An arginine stands on a strand of this target, carrying its positive charge into the binding site. What should a binder set against it, and what should it set against the residues around it? The target is an HTH marR-type domain-containing protein from Lactobacillales, and the chain shown may be only one domain of it. Proteins of this family are typically DNA-binding regulators of transcription. The binder is a nanobody. Nobody has made or tested any of the binders described here: structures and outcomes alike are computed, and every effect on binding is a prediction.

Target sequence: MIMTNLQQNQEQIMTSLTDLFNKIDAYYKPQMEAEFSNISLSEIETIEFIAKTPYPNVTKLAHHLYMTRGAASKIAKKLLKKNLVESYQIPQNKKEIYFRLTKEGQEINDRHESLHQKFSEKDQVIFDELTDESVSNILKFLNKYNNHLDSAIRNNIEK
Starting nanobody: EVQLVESGGGLVQTGGSLRLSCTASGSDIKYADMGWYRQVPGTQYELVAGILSSGNTNYEDSVKGRFTISRDNAKNTLYLQMNSLKPEDTGMYYCAGVFEGRPIMSWGQGTQVTVSS

Structure prediction before any mutation:
């Protein structure tokens, strides 16, 4: 099989991204798991989402996690049982249930943010070397690729 | 029994500034998700700005860069700094919050903001 220069560039980029994510998992994931041994990654991601999102409900959570509403609902129910999340309603939409963090949930989120801050500080030297042009080109590629995948992912979740 | 009391509304010219305050009693805003809502008579309530218990803020697009939500946990008080005011910012402004262990959002009585051209 003969590869063009464009096909070689695509292979190099995708191989490098795969290797990067594998290294990120190998280095950071065990530290996350040690810090949060009784809380799954999906549960931590849900806590972070609720901390940052106004009026978070199961539909928004499912969209954020790229999963079905049923799967997202199961995660929310686990957090409710653990008293890391509680639910509420607003008068303008009495049919919808929204979530917020409890004090315990907020403590988990604060620890999660602190750990991420430590990771970010360790990696800052890599980003300090980037020019504005390099940042722009990297973001342009990433945004275009993410947009390319969005409709395909959404269709798979709905089906 | 959470009570929210707004103040700081008034009449101001286009381009002016106002600072709204909301003092809570009966519960601690440190652990609440708080927000400012506005309503022009005959319209629905619109979230203007929110600050979650995490400290994360969010703003309606038309006020970004002009309005700043903040809180002083020691005074149990929520603020909205409104700069570069426009006639379309005119409305009744409500402080609202979801407090720990309470299944329904709490609302204040509102304070009127009027921006003249």
């Amino acid at each position: 099989m003969i590869m063009t220069n464009l096909q070689q560039n695509q292979e190099q980029i995708m191989t490098s991204l795969t290797d990067l994510f594998n290294k990120i998992d190998a280095y950071y994931k065990p530290q996350m798991e040690a810090e949060f041994s009784n809380i799954s990654l999906s549960e931590i991601e849900t806590i972070e989402f609720i901390a940052k999102t106004p009026y978070p409900n199961v539909t928004k959570l499912a969209h954020h996690l790229y999963m079905t509403r049923g799967a997202a609902s199961k995660i929310a129910k686990k957090l409710l049982k653990k008293n890391l999340v509680e639910s509420y309603q607003i008068p303008q939409n009495k049919k919808e249930i929204y979530f917020r963090l409890t004090k315990e949930g907020q403590e988990i989120n604060d620890r999660h943010e602190s750990l991420h801050q430590k990771f970010s500080e360790k990696d800052q030297v890599i980003f300090d070397e980037l020019t504005d042009e390099s940042v722009s080109n990297i973001l342009k590629f990433l945004n275009k690729y993410n947009n390319h995948l969005d409709s395909a992912i959404r269709n798979n979740i709905e089906k | 029994e959470v009570q929210l009391v707004e103040s700081g509304g008034g009449l101001v010219q286009t381009g002016g500034s106002l600072r709204l305050s909301c003092t809570a009693s009966g519960s601690d805003i440190k652990y609440a998700d708080m927000g400012w809502y506005r309503q022009v008579p005959g319209t629905q309530y619109e979230l203007v700005a929110g600050i979650l218990s995490s400290g994360n803020t969010n703003y309606e697009d038309s006020v970004k860069g002009r309005f700043t939500i903040s809180r002083d946990n020691a005074k149990n008080t929520l603020y909205l700094q409104m700069n570069s005011l426009k006639p379309e910012d005119t409305g009744m402004y409500y402080c609202a919050g979801v407090f720990e262990g309470r299944p329904i959002m709490s609302w204040g009585q509102g304070t009127q903001v009027t921006v003249s051209s």

Residues are numbered sequentially along each chain, not by an antibody scheme. The arginine is Arg100. Near it the site offers Glu86 and Tyr88 on strands, Lys52, Lys103 and Gln106 on helices, and a loop stretch from Gln89 to Gln92; Tyr55 sits in another loop. In the starting design, the binder's Asp33 forms a salt bridge with Arg100. Each step below changes the working design, which is replaced only when a variant ranks better.

## Step 1: D33S and N58A

What happens when two polar side chains are cut down together? Asp33, in CDR1, holds the salt bridge with the target's Arg100. Asn58, in CDR2, packs against the target's Pro54. The mutations make them serine and alanine.

The pair ranks worse, and the working design stays as it is. The model settles on no reliable placement, so no new contacts can be read. Serine has no charge to offer Arg100, which may be part of the reason, but the two mutations are not separated.

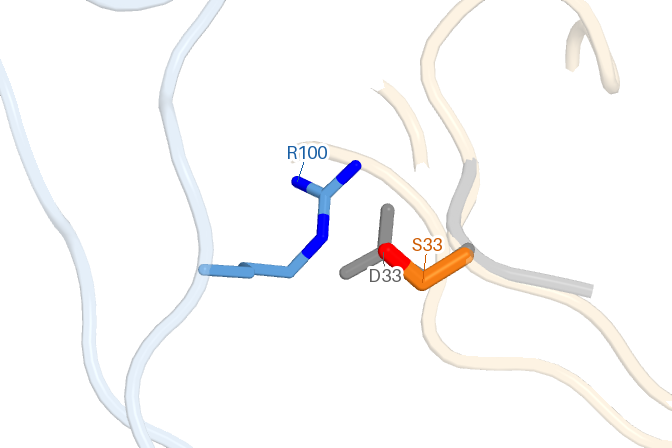
D33S beside the target's Arg100, with the old side chain gray, the new one orange and the target blue, the variant laid onto the earlier design's pose. Only one of the repeated predictions is pictured each time, with dashes for its possible hydrogen bonds; the description keeps to bonds found in a majority of the models.

## Step 2: P103L

Does a proline matter when its listed contact is made by its backbone? Pro103, in CDR3, shares a backbone-to-backbone hydrogen bond with the target's Gln89. P103L puts a larger, more flexible residue there.

By the model, the variant is less likely to bind, and Pro103 stays. The pose is too uncertain to show what Leu103 touches. One inference is that proline's stiffness helps hold the loop in shape for Gln89.

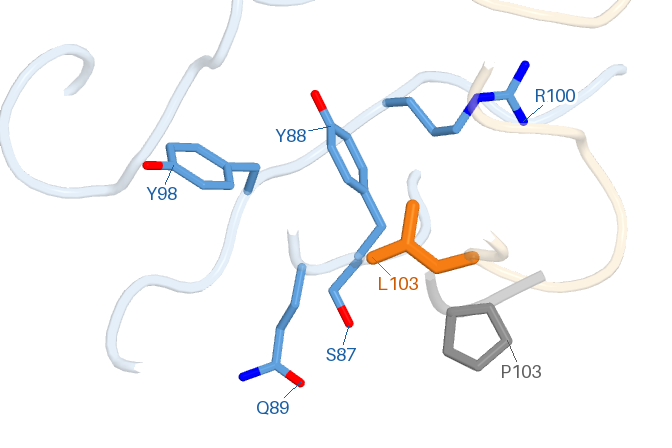
P103L near the target's Tyr88, Gln89 and Arg100, the variant laid onto the earlier design's pose.

## Step 3: M105E

Can a charged side chain replace a greasy one against a tyrosine? Met105, in CDR3, packs on the target's Tyr55 and Ile90, and its backbone pairs with that of Gln89. M105E swaps in a glutamate.

Predicted affinity is higher, and M105E enters the working design. Glu105 keeps all those contacts and adds a hydrogen bond to Tyr55, while Ser54 elsewhere loses a backbone hydrogen bond to Gln106. Tyrosine has a polar hydroxyl as well as a ring, so a polar partner plausibly suits it better than methionine does.

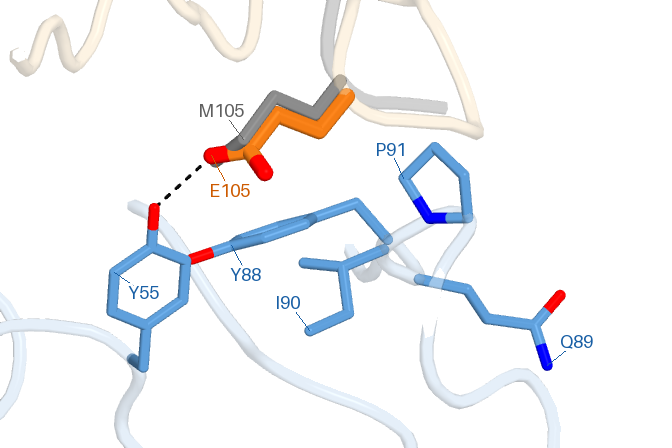
M105E against the target's Tyr55, Gln89 and Ile90.

## Step 4: S54H

How much side chain does CDR2 have room for at position 54? Ser54 packs on the target's Ala51, and its side chain hydrogen-bonds to that residue's backbone. S54H brings in a much larger ring.

The mutation is computed to be unfavorable, so serine remains. His54 still packs on Ala51 and now reaches Gln106 too, but the hydrogen bond is gone. The added contact apparently does not pay for the bulk.

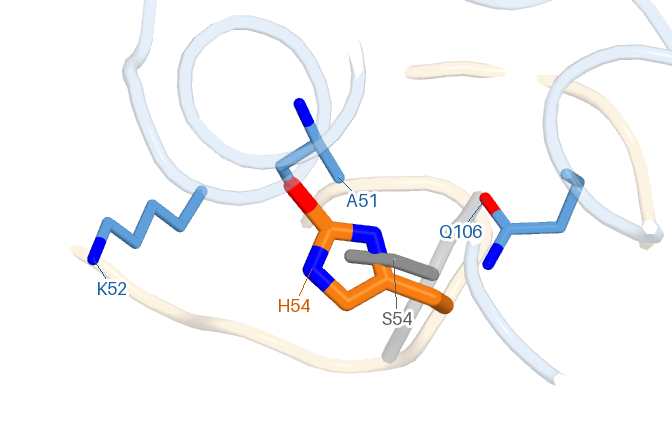
S54H beside the target's Ala51, Lys52 and Gln106.

## Step 5: F99W

Would a larger aromatic ring find more to hold? Phe99, in CDR3, makes only glancing contact with the target's Glu86 and Arg100. F99W widens the ring.

The variant ranks worse and is not carried forward. Trp99 has no steady contact with the target, and the whole binder sits in a different pose. The larger ring may not fit where phenylalanine did, though the contacts alone cannot show this.

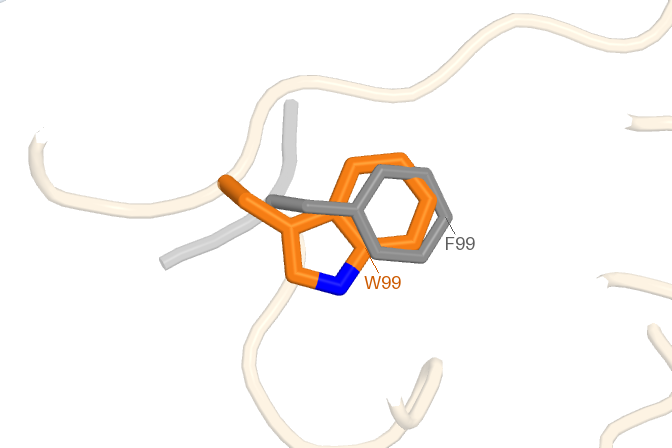
F99W with the old binder laid onto the new pose, where no target residue lies close enough to be drawn.

## Step 6: S54G

What if position 54 loses its side chain altogether? Ser54 still has its hydrogen bond to the backbone of the target's Ala51 and its packing there. S54G gives up both.

The model considers this variant more likely to bind, and Gly54 joins the working design. The glycine merely grazes Gln106, yet Asp33 now packs on Arg100 as well. A plausible reading is that a smaller residue lets the surfaces settle together, and that this outweighs the lost hydrogen bond.

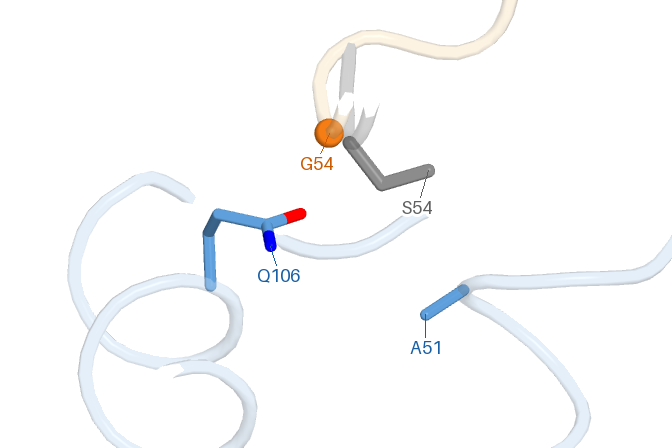
S54G beside the target's Ala51 and Gln106.

## Step 7: I104P

Can one hydrophobic residue stand in for another in CDR3? Ile104 packs on the target's Pro91. I104P keeps the nonpolar character but stiffens the chain.

Predicted affinity is far lower, and isoleucine stays. No trustworthy pose emerges, so the new contacts are unknown. Proline restricts the backbone and has a more compact side chain; either could spoil the fit.

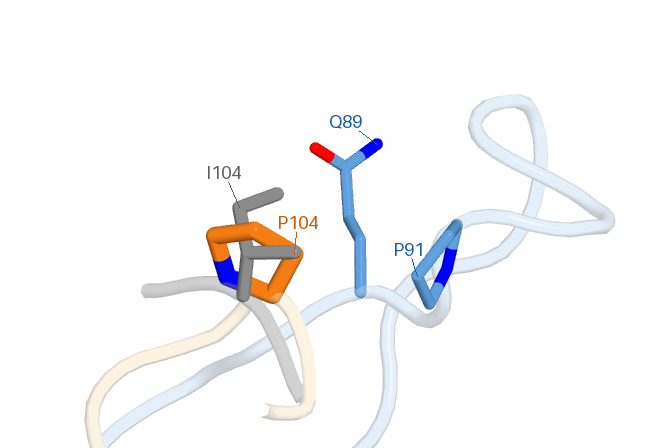
I104P near the target's Gln89 and Pro91, the variant laid onto the earlier design's pose.

## Step 8: D33W

Could a broad aromatic ring serve Arg100 as well as an acid does? Asp33 both packs on that arginine and forms a salt bridge with it. D33W trades the charge for size.

The variant ranks far worse, and Asp33 is kept. The model gives no dependable pose for Trp33. Tryptophan cannot form the salt bridge and is much larger, so lost charge and crowding are both reasonable suspects.

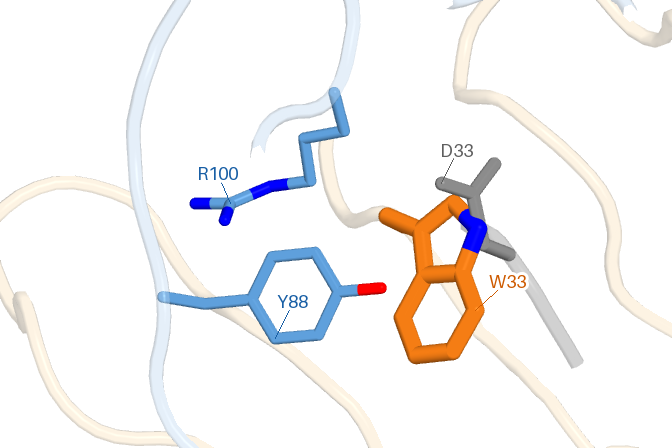
D33W facing the target's Tyr88 and Arg100.

## Step 9: E100D

If the charge stays the same, does length matter? In the working design Glu100, in CDR3, packs on the target's Lys103 and forms a salt bridge with it. E100D keeps the negative charge on a side chain one carbon shorter.

The change is computed to be strongly unfavorable, so the glutamate remains. The placement is again unreliable, and no contact can be assigned to Asp100. The shorter acid may simply fail to reach Lys103.

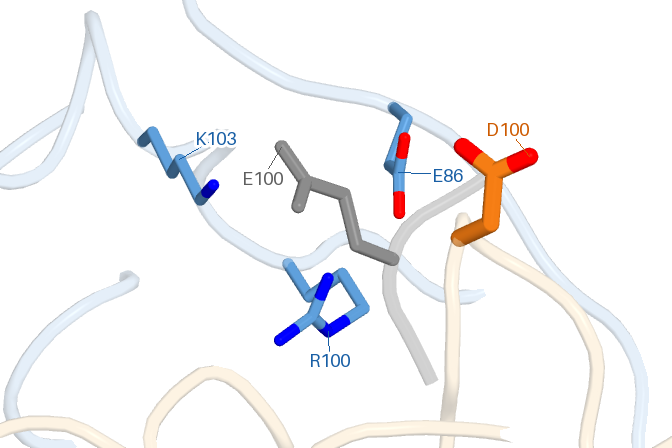
E100D near the target's Glu86, Arg100 and Lys103, the variant laid onto the earlier design's pose.

## Step 10: G54L

Would a greasy side chain make better use of position 54? Gly54 only grazes the target's Gln106. G54L offers a branched, nonpolar group.

It ranks worse, and glycine holds its place. Leu54 does pack on Ala51 and Gln106, but Asp33 stops packing on Arg100, and Asn56 loses its hydrogen bond to the backbone of Ala51. As with histidine, bulk here seems to cost more than it brings.

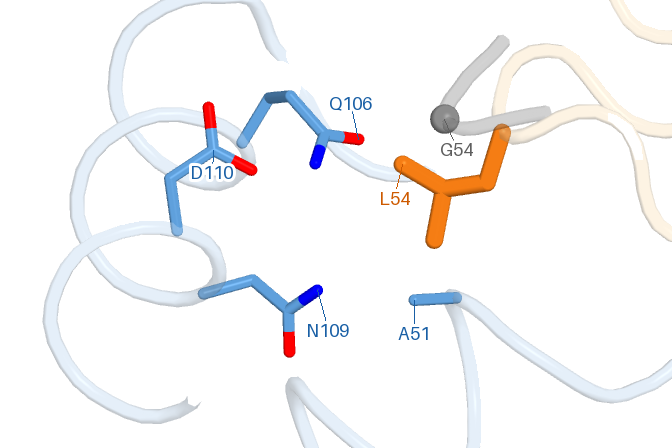
G54L beside the target's Ala51 and Gln106.

## Step 11: P103S and E105L

What becomes of CDR3 when two neighbors of Ile104 change at once? Pro103 and Glu105 both pair with the backbone of the target's Gln89, and Glu105 also packs on Ile90 and Tyr55 and hydrogen-bonds to the latter. The mutations bring in serine and leucine.

By the model, the double variant is far less likely to bind, and neither mutation is kept. No firm pose is available. Leucine cannot offer its side chain to Tyr55 for a hydrogen bond, which may contribute, but the pair cannot be untangled.

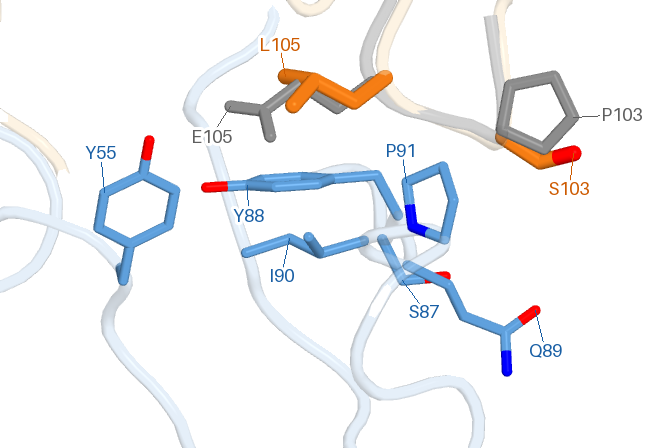
P103S and E105L near the target's Tyr55, Gln89 and Ile90.

## Step 12: I104A

How much of isoleucine's bulk does Pro91 need? Ile104 packs on that target residue, and I104A leaves only a methyl group.

Predicted affinity falls a long way, and Ile104 stays. Ala104 merely brushes Tyr88 and Gln89, no longer packing on Pro91, and the binder's Tyr45 also lets go of Gln92. The likely reason is lost nonpolar surface.

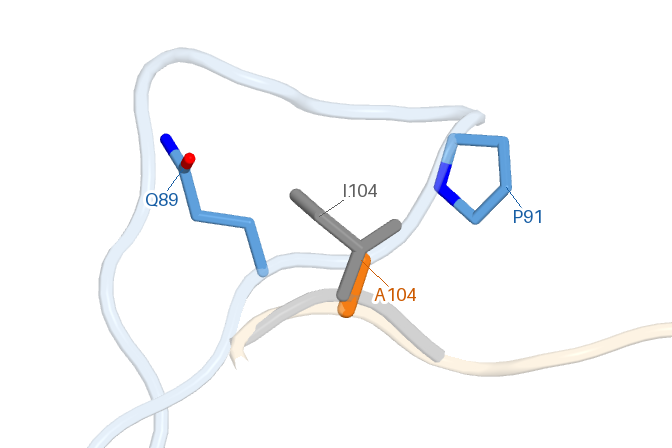
I104A near the target's Gln89 and Pro91.

## Step 13: D33N and V98D

Can the negative charge move from one loop to another? Asp33 packs on and salt-bridges Arg100, while Val98, in CDR3, packs on Tyr88 and Arg100. Together, D33N removes an acid and V98D adds one.

The pair ranks far worse, and the working design is unchanged. The model finds no convincing pose. Perhaps an acid at 98 cannot replace the one at 33, but this double change does not show which mutation does the harm.

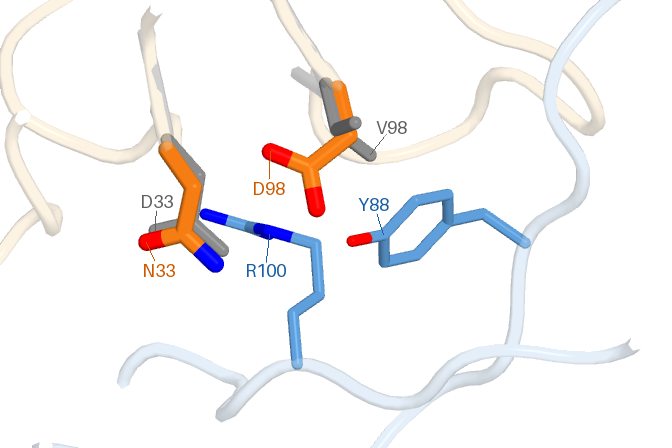
D33N and V98D near the target's Tyr88 and Arg100, the variant laid onto the earlier design's pose.

## Step 14: V98P and R102E

Does CDR3 tolerate a stiffer residue at 98 and a reversed charge at 102? Val98 packs on the target's Tyr88 and Arg100; Arg102 just skims Tyr88. The mutations are to proline and glutamate.

The result is about level with the working design, which stays as it was. Pro98 keeps the packing and adds a backbone hydrogen bond to Arg100, and Ser53 gains one to Gln106. Against that, Asp33 loses both its contacts with Arg100, Leu47 leaves Tyr55, and Glu100 comes near the like-charged Glu86. Gains and losses may offset each other.

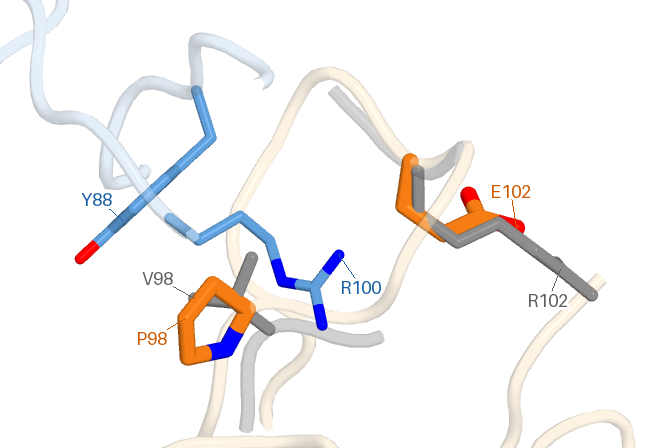
V98P and R102E near the target's Tyr88 and Arg100.

## Step 15: S53G

If glycine is tried at 54, what about its neighbor? Ser53 lightly touches the target's Arg100 and Gln106. S53G removes its small polar side chain.

Predicted affinity is essentially unchanged, and Ser53 is retained. Gly53 still touches Gln106 lightly. Asp33 again loses its contacts with Arg100, Leu47 loses Tyr55, and Glu100 nears Glu86; the contacts do not explain why the ranking holds steady.

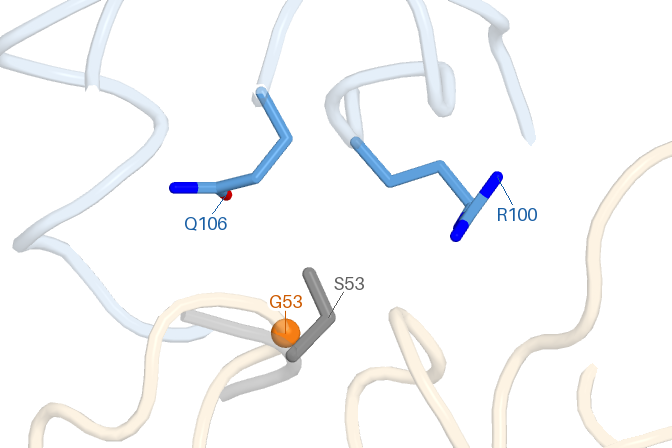
S53G near the target's Arg100 and Gln106.

## Step 16: G54Q and E105V

Can a polar side chain at 54 accompany a nonpolar one at 105? Gly54 grazes Gln106, while Glu105 hydrogen-bonds to Tyr55, packs on it and Ile90, and pairs with the backbone of Gln89. The mutations reverse the character of both positions.

The combination is computed to be highly unfavorable, and both old residues stay. Its pose is not reliable enough to read. Added bulk at 54 and lost polarity at 105 are each plausible causes, unseparated here.

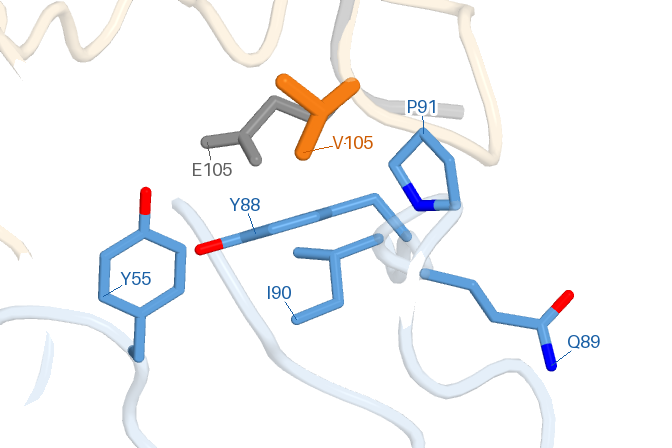
E105V near the target's Tyr55, Gln89 and Ile90, the variant laid onto the earlier design's pose.

## Step 17: Y31F and N56Y

What if one ring loses its hydroxyl while another ring is added? Tyr31 packs on the target's Lys103, and its backbone hydrogen-bonds to Arg100. Asn56, in CDR2, has a side-chain hydrogen bond to the backbone of Ala51. The mutations are to phenylalanine and tyrosine.

The pair ranks better and becomes the working design. Phe31 keeps both contacts of Tyr31; Tyr56 gives up the hydrogen bond but packs on Lys52. An aromatic ring can lie well against a lysine's long side chain, which may help, though neither mutation can claim the gain alone.

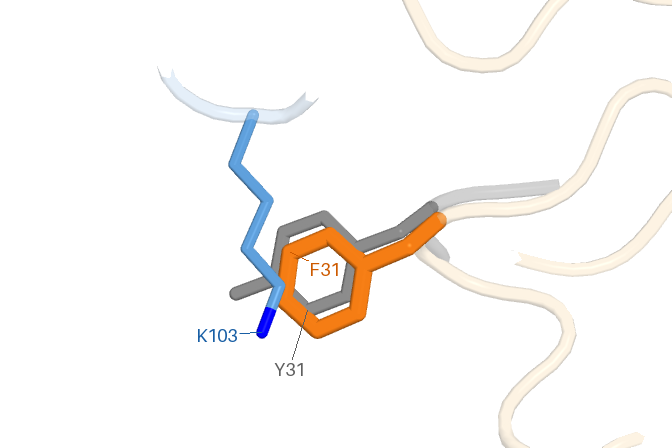
Y31F beside the target's Lys103.

## What this target wants from a binder

The last working design is also the best overall. It carries Y31F, S54G, N56Y and M105E, and ranks far better than the start, with moderate confidence in its predicted interface.

Final nanobody: EVQLVESGGGLVQTGGSLRLSCTASGSDIKFADMGWYRQVPGTQYELVAGILSGGYTNYEDSVKGRFTISRDNAKNTLYLQMNSLKPEDTGMYYCAGVFEGRPIESWGQGTQVTVSS

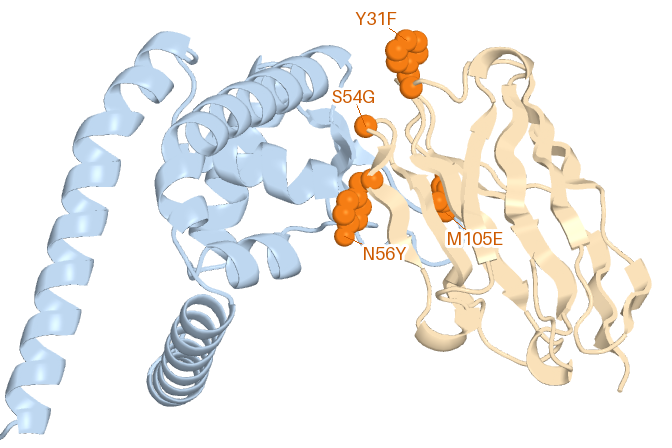
The whole final complex, target pale blue and binder pale orange, with the side chains that differ from the start as orange spheres.

The predictions favor acids placed with care. Position 100 wants a glutamate for Lys103, and even aspartate falls far behind. Position 33 favors aspartate over tryptophan opposite Arg100; serine and asparagine also fare badly there, but only alongside other mutations. Some doubt remains, since two variants lose the modelled Asp33 contacts without dropping in rank.

Position 105 favors glutamate over methionine, keeping the packing on Tyr55 and Ile90 and adding a hydrogen bond. Leucine and valine do poorly there, though always in company. Position 104 needs isoleucine's nonpolar bulk against Pro91, not alanine or proline. At 103, proline is preferred to leucine beside Gln89.

Position 54 is best left small: glycine outranks serine, and histidine and leucine both cost predicted affinity. Rings at 31 and 56, against Lys103 and Lys52, look promising as a pair. Position 53 accepts serine or glycine about equally, and 98 and 102 tolerate proline and glutamate together.

What to avoid, then, is bulk at 54, a shortened acid at 100, a trimmed or stiffened residue at 104, and tryptophan at 33 or 99. More contact is not always better: the larger residues at 54 touch more of the target and still rank worse.